The starting design is a nanobody set against bacterial DNA-3-methyladenine glycosylase II. Every structure and every change in binding described here comes from prediction, with nothing measured.

Target sequence: MKPKYWDKATKELSLKDPILKKIISRHINKYLVPSNDPFNTLVNSIIGQQISTHAAKSIKTKLEKLTKIDAKGILSKKSDELRKCGLSNMKVNYLVNISERVENKMTDFNHISNLEDEEAKNELMKIKGIGPWTAEMFLIFYLSRPNILPKGDVGIINSLINLYGEKNKDSINFENFFIKWSPWNSVASWFLWRNIDDTDVSY

Starting nanobody: EVQLVESGGGLVQPGGSLRLSCAASGGSLSKYITGWFRQAPGKEREFVAAIRWSTLNTAYADSVKGRFTISADNSKNTAYLQMNSLKPEDTAVYYCAKFDNYGNQDWGQGTLVTVSS

Co-folded model of the target and the binder:
Amino acid sequence: MKPKYWDKATKELSLKDPILKKIISRHINKYLVPSNDPFNTLVNSIIGQQISTHAAKSIKTKLEKLTKIDAKGILSKKSDELRKCGLSNMKVNYLVNISERVENKMTDFNHISNLEDEEAKNELMKIKGIGPWTAEMFLIFYLSRPNILPKGDVGIINSLINLYGEKNKDSINFENFFIKWSPWNSVASWFLWRNIDDTDVSY
Amino acid sequence: EVQLVESGGGLVQPGGSLRLSCAASGGSLSKYITGWFRQAPGKEREFVAAIRWSTLNTAYADSVKGRFTISADNSKNTAYLQMNSLKPEDTAVYYCAKFDNYGNQDWGQGTLVTVSS
């Protein structure tokens, strides 16, 4: 379902930023569709760390054939079975750990959903294998938080270099972009990702 | 509910200066970003400058960078826009707005700035 803020955000970003205005105008009627499954969202993000979207989909398909994607399903399988889906030893460890935390009530997604952005991010990052980027994907794609700017995202970094005349990663003043695009940084980020896909850049 | 009142607009000659104020009541601004926007006759509203209250970090539109300075005074719950080296194209109604991280926003009624020789 389209986020309730989407149409307001695209209009306001277009008024704030001429570059985003062009990108938004080329993607009319396109919008983020949030996930309704927080555990599955984290599983997807863990699987996708440091590999292509195609490789991540292949692994996810094998995992779905092996078990239902929930904490009990993951815990019901031996590590060897999970690895045969294509998961690294490290990713198997991450999936088992998050599954244990959910089963033991150490991770409460409903509680996290009630936290402000920084607190929610910090709470997610207590989970082994969840760094800033994975937490930010959860906030954007599951929690539909409208004002997240993923500073470590290669796609965002490349867009800022290519579209805004930044020389390299180190020259980017993310705080200036965050302030300018607020409160719609998640929407700005989504359109930057959209534009990269159109320029044949993948990650 | 936070209410915002702009003041300090007026008529000024090119090259002159004005200082706009945005006073807030009904709540603290410390968790928010405050922004200045402007709308010239017959044109769309455009971004001018913004400040994050928690860090005092700022962002500016390219057209005003180096000429305008946004600032905030927590003790007065007020944001300011110092406008120097004003040009006729700066003529507009100036609005202040406050934003939270969830898309909620409050706007003032605006103050007119006219730059005319």

Numbering runs sequentially along each chain, without an antibody scheme. The nanobody's CDR2 and Ile33 of CDR1 lie against a helical patch formed by the target's Glu175, Phe178 and Ile179, while Lys31 makes a salt bridge with target Glu116. CDR3 reaches the target's Arg145, Asn147, Pro183 and Glu12, and framework residues Phe37 and Glu44 rest on target Lys16 and Leu15, respectively. Each mutant is compared with the working design, meaning the best one so far.

## Mutant 1: position 103

p.Gly103Tyr puts a large ring in CDR3, where glycine only grazes the target's Lys8, Pro146, Pro183 and Trp184. Predicted affinity decreases sharply. No reliable binding pose emerges, perhaps because the ring lacks room or the loop needs glycine's backbone freedom.

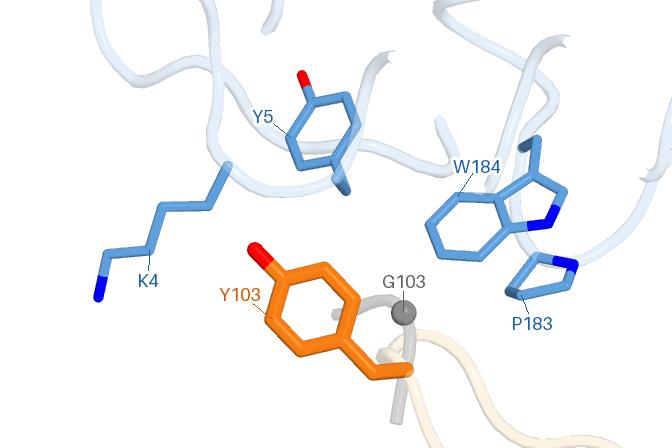
p.Gly103Tyr near target Lys4, Tyr5, Pro183 and Trp184, with the old side chain gray, the new one orange and the target's residues blue. Only one of the repeated predictions is pictured each time, with dashes for its possible hydrogen bonds; the text follows the consensus of the predictions, so the two can differ.

## Mutant 2: position 100

p.Asp100Ser removes a charge from a CDR3 residue that just brushes target Pro183. The mutant is a much poorer predicted binder, and its placement is uncertain. Losing so faint a contact does not explain the drop.

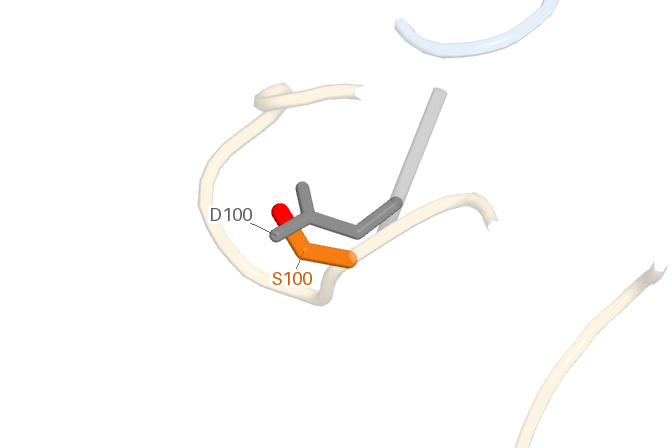
p.Asp100Ser, with no target residue close enough to be drawn.

## Mutant 3: position 105

In CDR3, p.Gln105Lys replaces a glutamine that hydrogen-bonds to Glu12 on a target helix. Predicted affinity decreases by a wide margin. Lysine might seem a natural partner for glutamate, but the model finds no convincing pose. The target's Lys8 is also nearby and may repel the added positive charge.

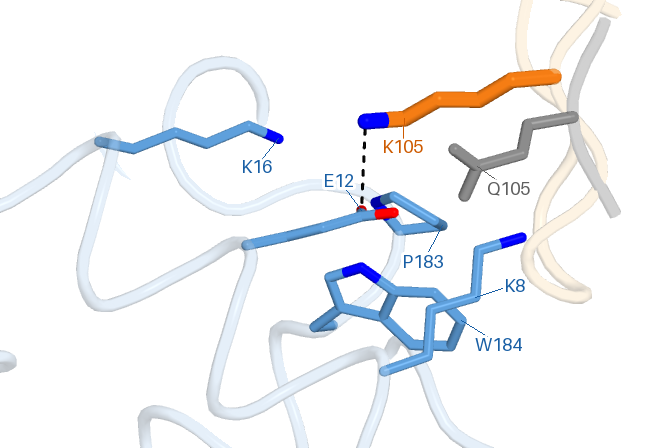
p.Gln105Lys with target Lys8, Glu12, Lys16, Pro183 and Trp184.

## Mutant 4: position 105

p.Gln105Met swaps the same hydrogen-bond partner of target Glu12 for a nonpolar side chain of similar length. This is a poorer predicted binder, with no dependable pose. Methionine probably offers little to a charged surface, though it avoids lysine's possible repulsion.

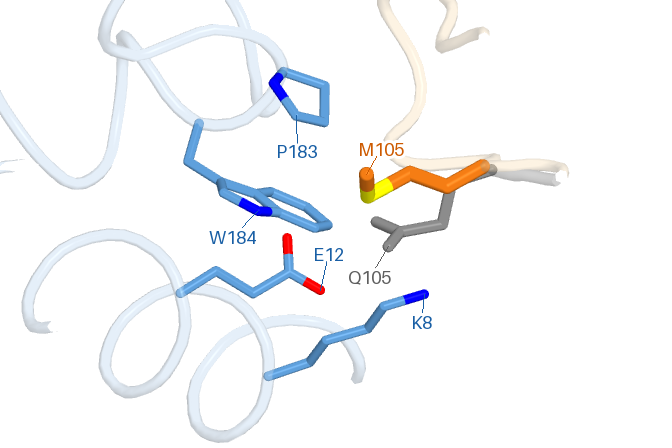
p.Gln105Met with target Lys8, Glu12, Pro183 and Trp184.

## Mutant 5: position 50

p.Ala50Trp enlarges a CDR2 residue that lightly touches the target's Ile179. The result is a large decrease in predicted affinity. The mutant cannot be placed with confidence; although tryptophan is hydrophobic like Ile179, it is likely too big for the space between the proteins.

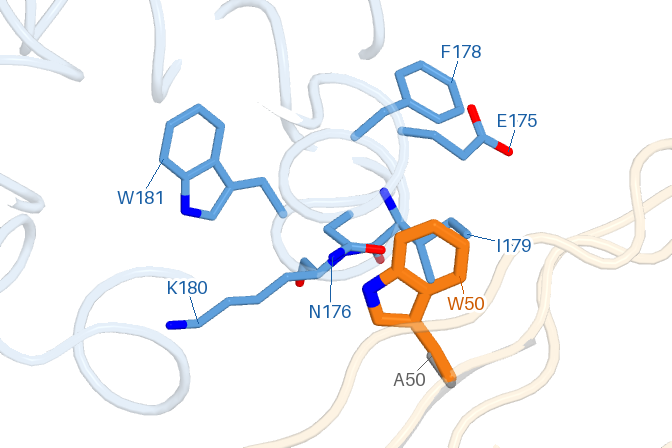
p.Ala50Trp laid onto the working design's pose, with target Glu175, Asn176, Phe178, Ile179, Lys180 and Trp181.

## Mutant 6: positions 50 and 103

p.Ala50Phe+p.Gly103Phe adds rings at two lightly touching sites, Ala50 by target Ile179 and Gly103 by target Lys8, Pro146, Pro183 and Trp184. Predicted affinity decreases steeply and the pose is unresolved. Crowding is plausible at either site, but the two mutations' effects cannot be separated.

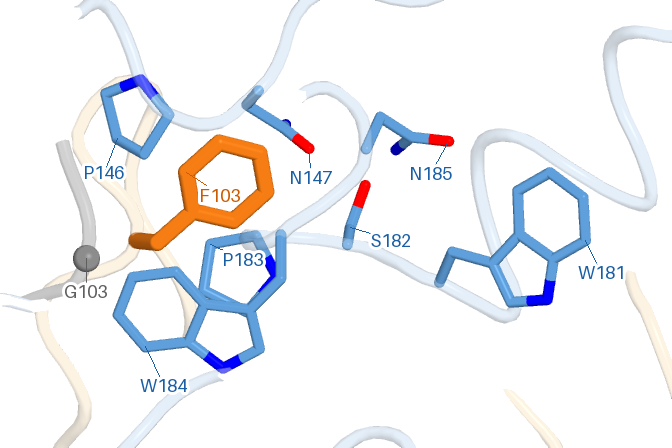
p.Gly103Phe laid onto the working design's pose, with target Pro146, Asn147, Trp181, Ser182, Pro183, Trp184 and Asn185.

## Mutant 7: position 57

With p.Asn57Asp, the CDR2 residue resting against target Glu175 keeps its shape but gains a negative charge. It is a far poorer predicted binder. No trustworthy pose is available, though repulsion between neighboring carboxylates is a reasonable explanation.

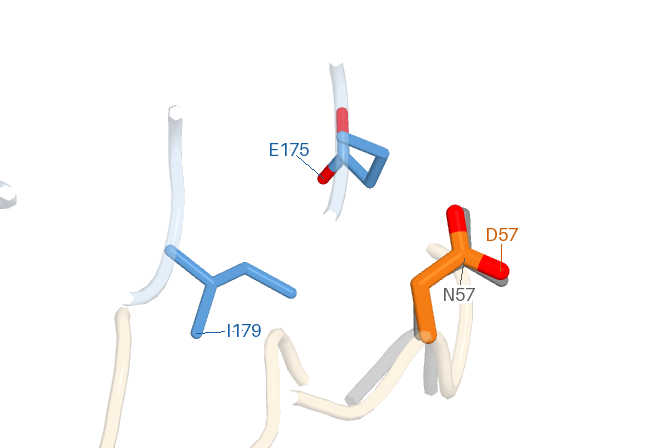
p.Asn57Asp with target Glu175 and Ile179.

## Mutant 8: position 102

p.Tyr102Ile exchanges the CDR3 ring lying against target Arg145 for a branched aliphatic side chain. Predicted affinity decreases. The new contacts are uncertain, but a purely hydrophobic group may be ill suited to the charged surroundings, which include target Glu116 and Asp117.

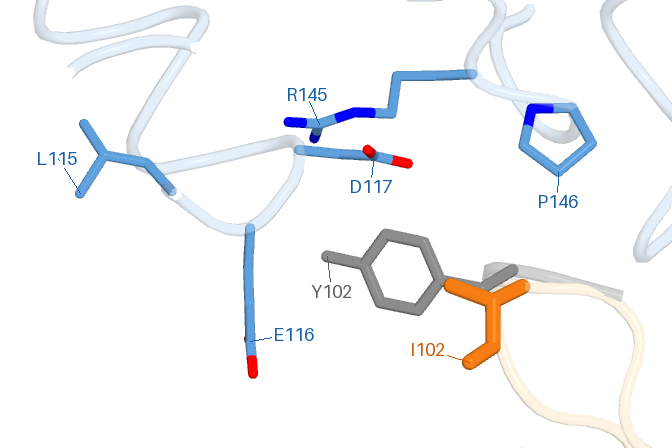
p.Tyr102Ile with target Leu115, Glu116, Asp117, Arg145 and Pro146.

## Mutant 9: position 100

p.Asp100Gly strips the side chain from the CDR3 aspartate that skims target Pro183. A much poorer predicted binder results, without a settled pose. Since serine also costs heavily here, the aspartate may help shape CDR3, a role that target contacts would not reveal.

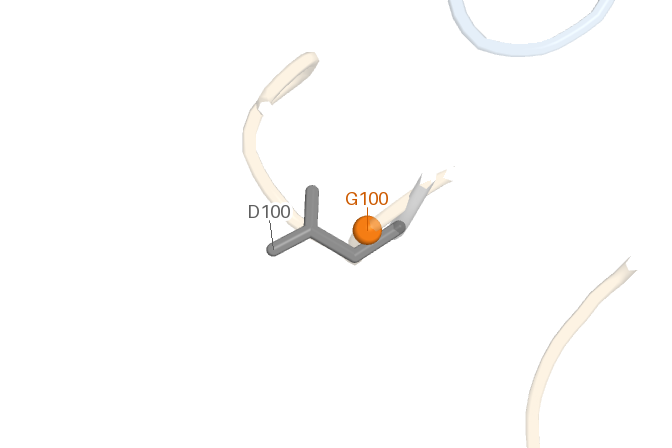
p.Asp100Gly, with no target residue near enough to appear.

## Mutant 10: position 52

Arg52 in CDR2 forms a salt bridge with target Glu175 and packs against that residue, Phe178 and Ile179; p.Arg52Met makes it neutral. Predicted affinity decreases, and the model is unsure how the mutant sits. Methionine could supply hydrophobic packing but cannot pair with the glutamate, which suggests that the charge matters.

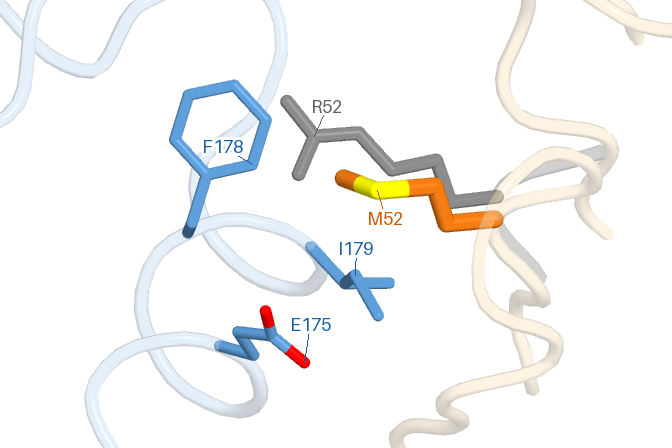
p.Arg52Met with target Glu175, Phe178 and Ile179.

## Mutant 11: position 55

p.Thr55Met replaces another CDR2 partner of target Glu175, this one hydrogen-bonded to it. The mutant is a markedly poorer predicted binder. Its pose is unreliable, but trading a small hydroxyl-bearing side chain for a longer, greasy one probably leaves the carboxylate less well satisfied.

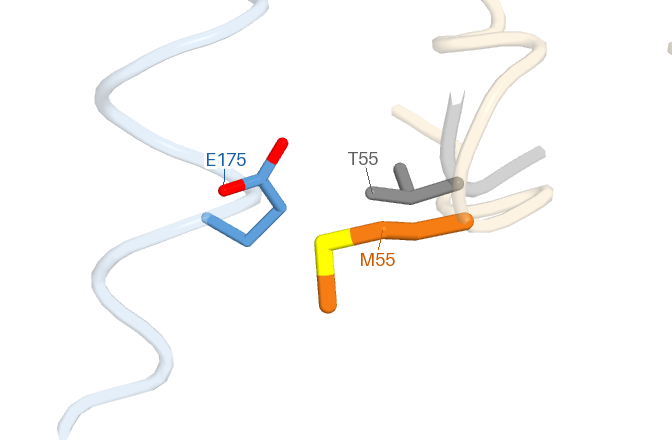
p.Thr55Met with target Glu175.

## Mutant 12: positions 50 and 103

p.Ala50Glu+p.Gly103Val puts an acid where alanine grazes target Ile179, and a branched side chain where glycine brushes target Lys8, Pro146, Pro183 and Trp184. Predicted affinity decreases greatly, with no credible pose. Either mutation could be responsible, but every enlargement tried at these sites is consistent with there being little spare room.

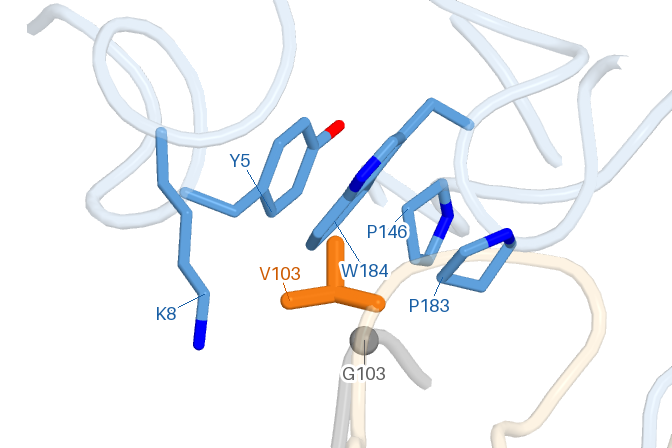
p.Gly103Val laid onto the working design's pose, with target Tyr5, Lys8, Pro146, Pro183 and Trp184.

## Mutant 13: position 102

p.Tyr102Ser shrinks the CDR3 side chain that packs against target Arg145. This is a better predicted binder, and it becomes the working design. Serine gives up that packing and makes only a glancing contact with target Pro146, so new contacts do not explain the gain. Taken with the isoleucine result, it suggests that this charged neighborhood prefers something small and polar.

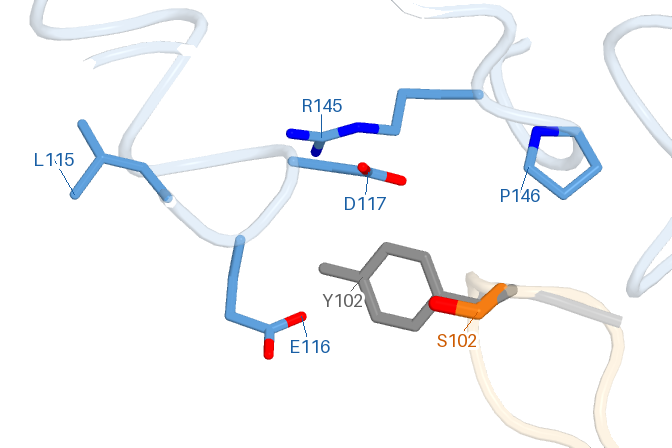
p.Tyr102Ser with target Leu115, Glu116, Asp117, Arg145 and Pro146.

## Mutant 14: position 105

On the Ser102 background, p.Gln105Glu turns the amide hydrogen-bonded to target Glu12 into an acid. Predicted affinity increases, and the mutation is carried forward. Glu105 forms a salt bridge with target Lys8, while the nanobody's framework Phe47 gains packing against target Lys16.

The like charge of Glu12 remains close, but the pairing with Lys8 apparently outweighs it. That reading fits the whole series: relative to glutamine, a negative charge helps, nonpolar methionine hurts and a positive charge hurts more.

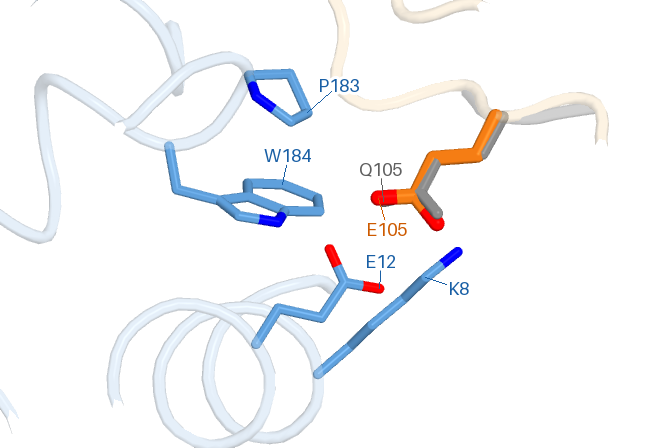
p.Gln105Glu with target Lys8, Glu12, Pro183 and Trp184.

## Mutant 15: position 101

p.Asn101His alters the CDR3 residue that hydrogen-bonds to Asn147 in a target loop. The mutant is a poorer predicted binder, so asparagine stays. Histidine keeps the hydrogen bond and adds packing against target Phe178, leaving the loss unexplained by the contacts.

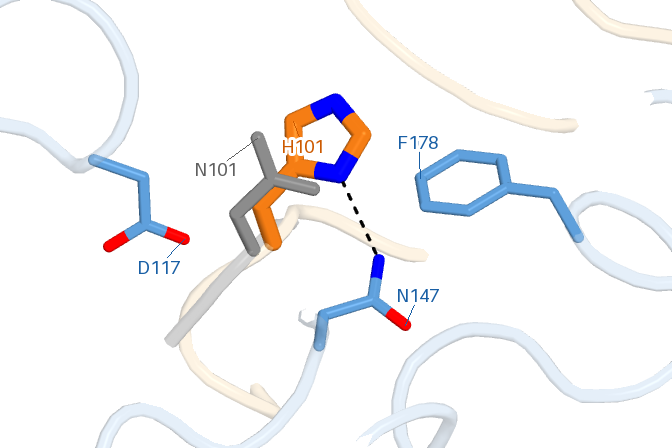
p.Asn101His with target Asp117, Asn147 and Phe178.

## Mutant 16: positions 57 and 99

p.Asn57Gly+p.Phe99Tyr removes the CDR2 side chain resting on target Glu175 and adds a hydroxyl to the CDR3 ring packed against target Pro183. Predicted affinity increases, and both mutations join the working design.

Gly57 only brushes target Glu175 and Ile179, while Tyr99 covers target Ser182 as well as Pro183. Elsewhere in the nanobody, Thr55 now packs against target Glu175 and Ile33 loses its packing on target Phe178. Glycine may let CDR2 settle without the repulsion suspected for aspartate, and tyrosine may suit a partly polar loop. Neither mutation is tested alone, so the gain belongs to the pair.

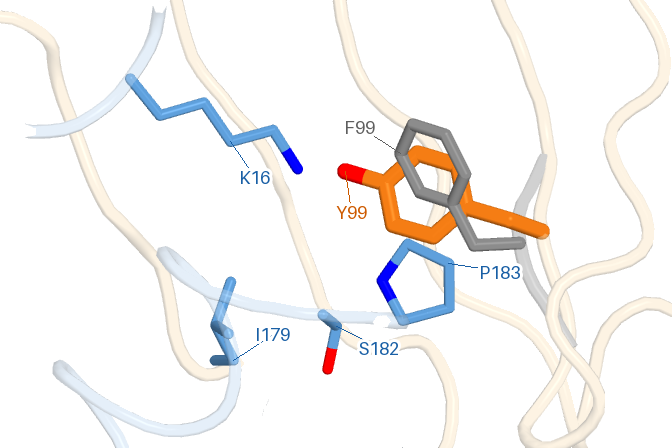
p.Phe99Tyr with target Lys16, Ile179, Ser182 and Pro183.

## The resulting design

The best design overall is p.Asn57Gly+p.Phe99Tyr+p.Tyr102Ser+p.Gln105Glu, a far better predicted binder than the start, with a confidently modelled interface.

Final nanobody: EVQLVESGGGLVQPGGSLRLSCAASGGSLSKYITGWFRQAPGKEREFVAAIRWSTLGTAYADSVKGRFTISADNSKNTAYLQMNSLKPEDTAVYYCAKYDNSGNEDWGQGTLVTVSS

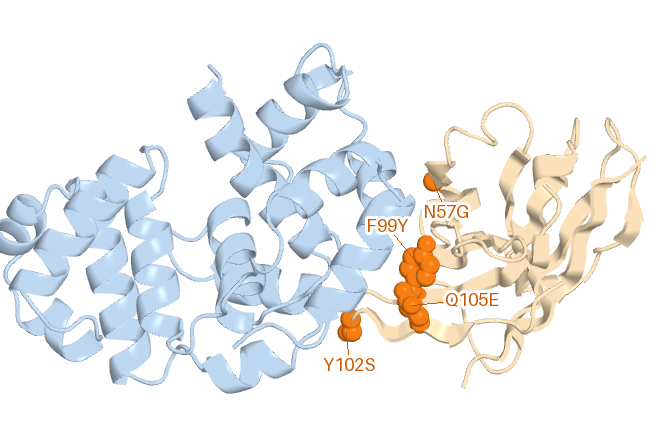
The whole final complex, with the target pale blue, the nanobody pale orange and side chains that differ from the start as orange spheres.

At the target's helix around Glu175, the predictions favor a positive side chain and a small hydrogen-bond donor, supplied by the nanobody's Arg52 and Thr55. Arg52 also packs against target Phe178 and Ile179. The nanobody's Ile33 and Ala59 add nonpolar contact with Ile179, Ala59 reaches target Lys180, and Thr58 makes a backbone hydrogen bond with target Asn176.

At the target's loops, they favor an aromatic ring at nanobody position 99 over Ser182 and Pro183, asparagine at 101 to hydrogen-bond with Asn147, and a small polar residue at 102. On the target's N-terminal helix, Lys8 is best met by an acid at nanobody position 105, while Lys16 lies against the framework rings Phe37 and Phe47.

On the nanobody, the predictions argue against bulk at 50 and 103, an acid at 57, methionine at 52 or 55, histidine at 101, isoleucine at 102, and lysine or methionine at 105. They also favor keeping Asp100, even though it makes hardly any contact with the target.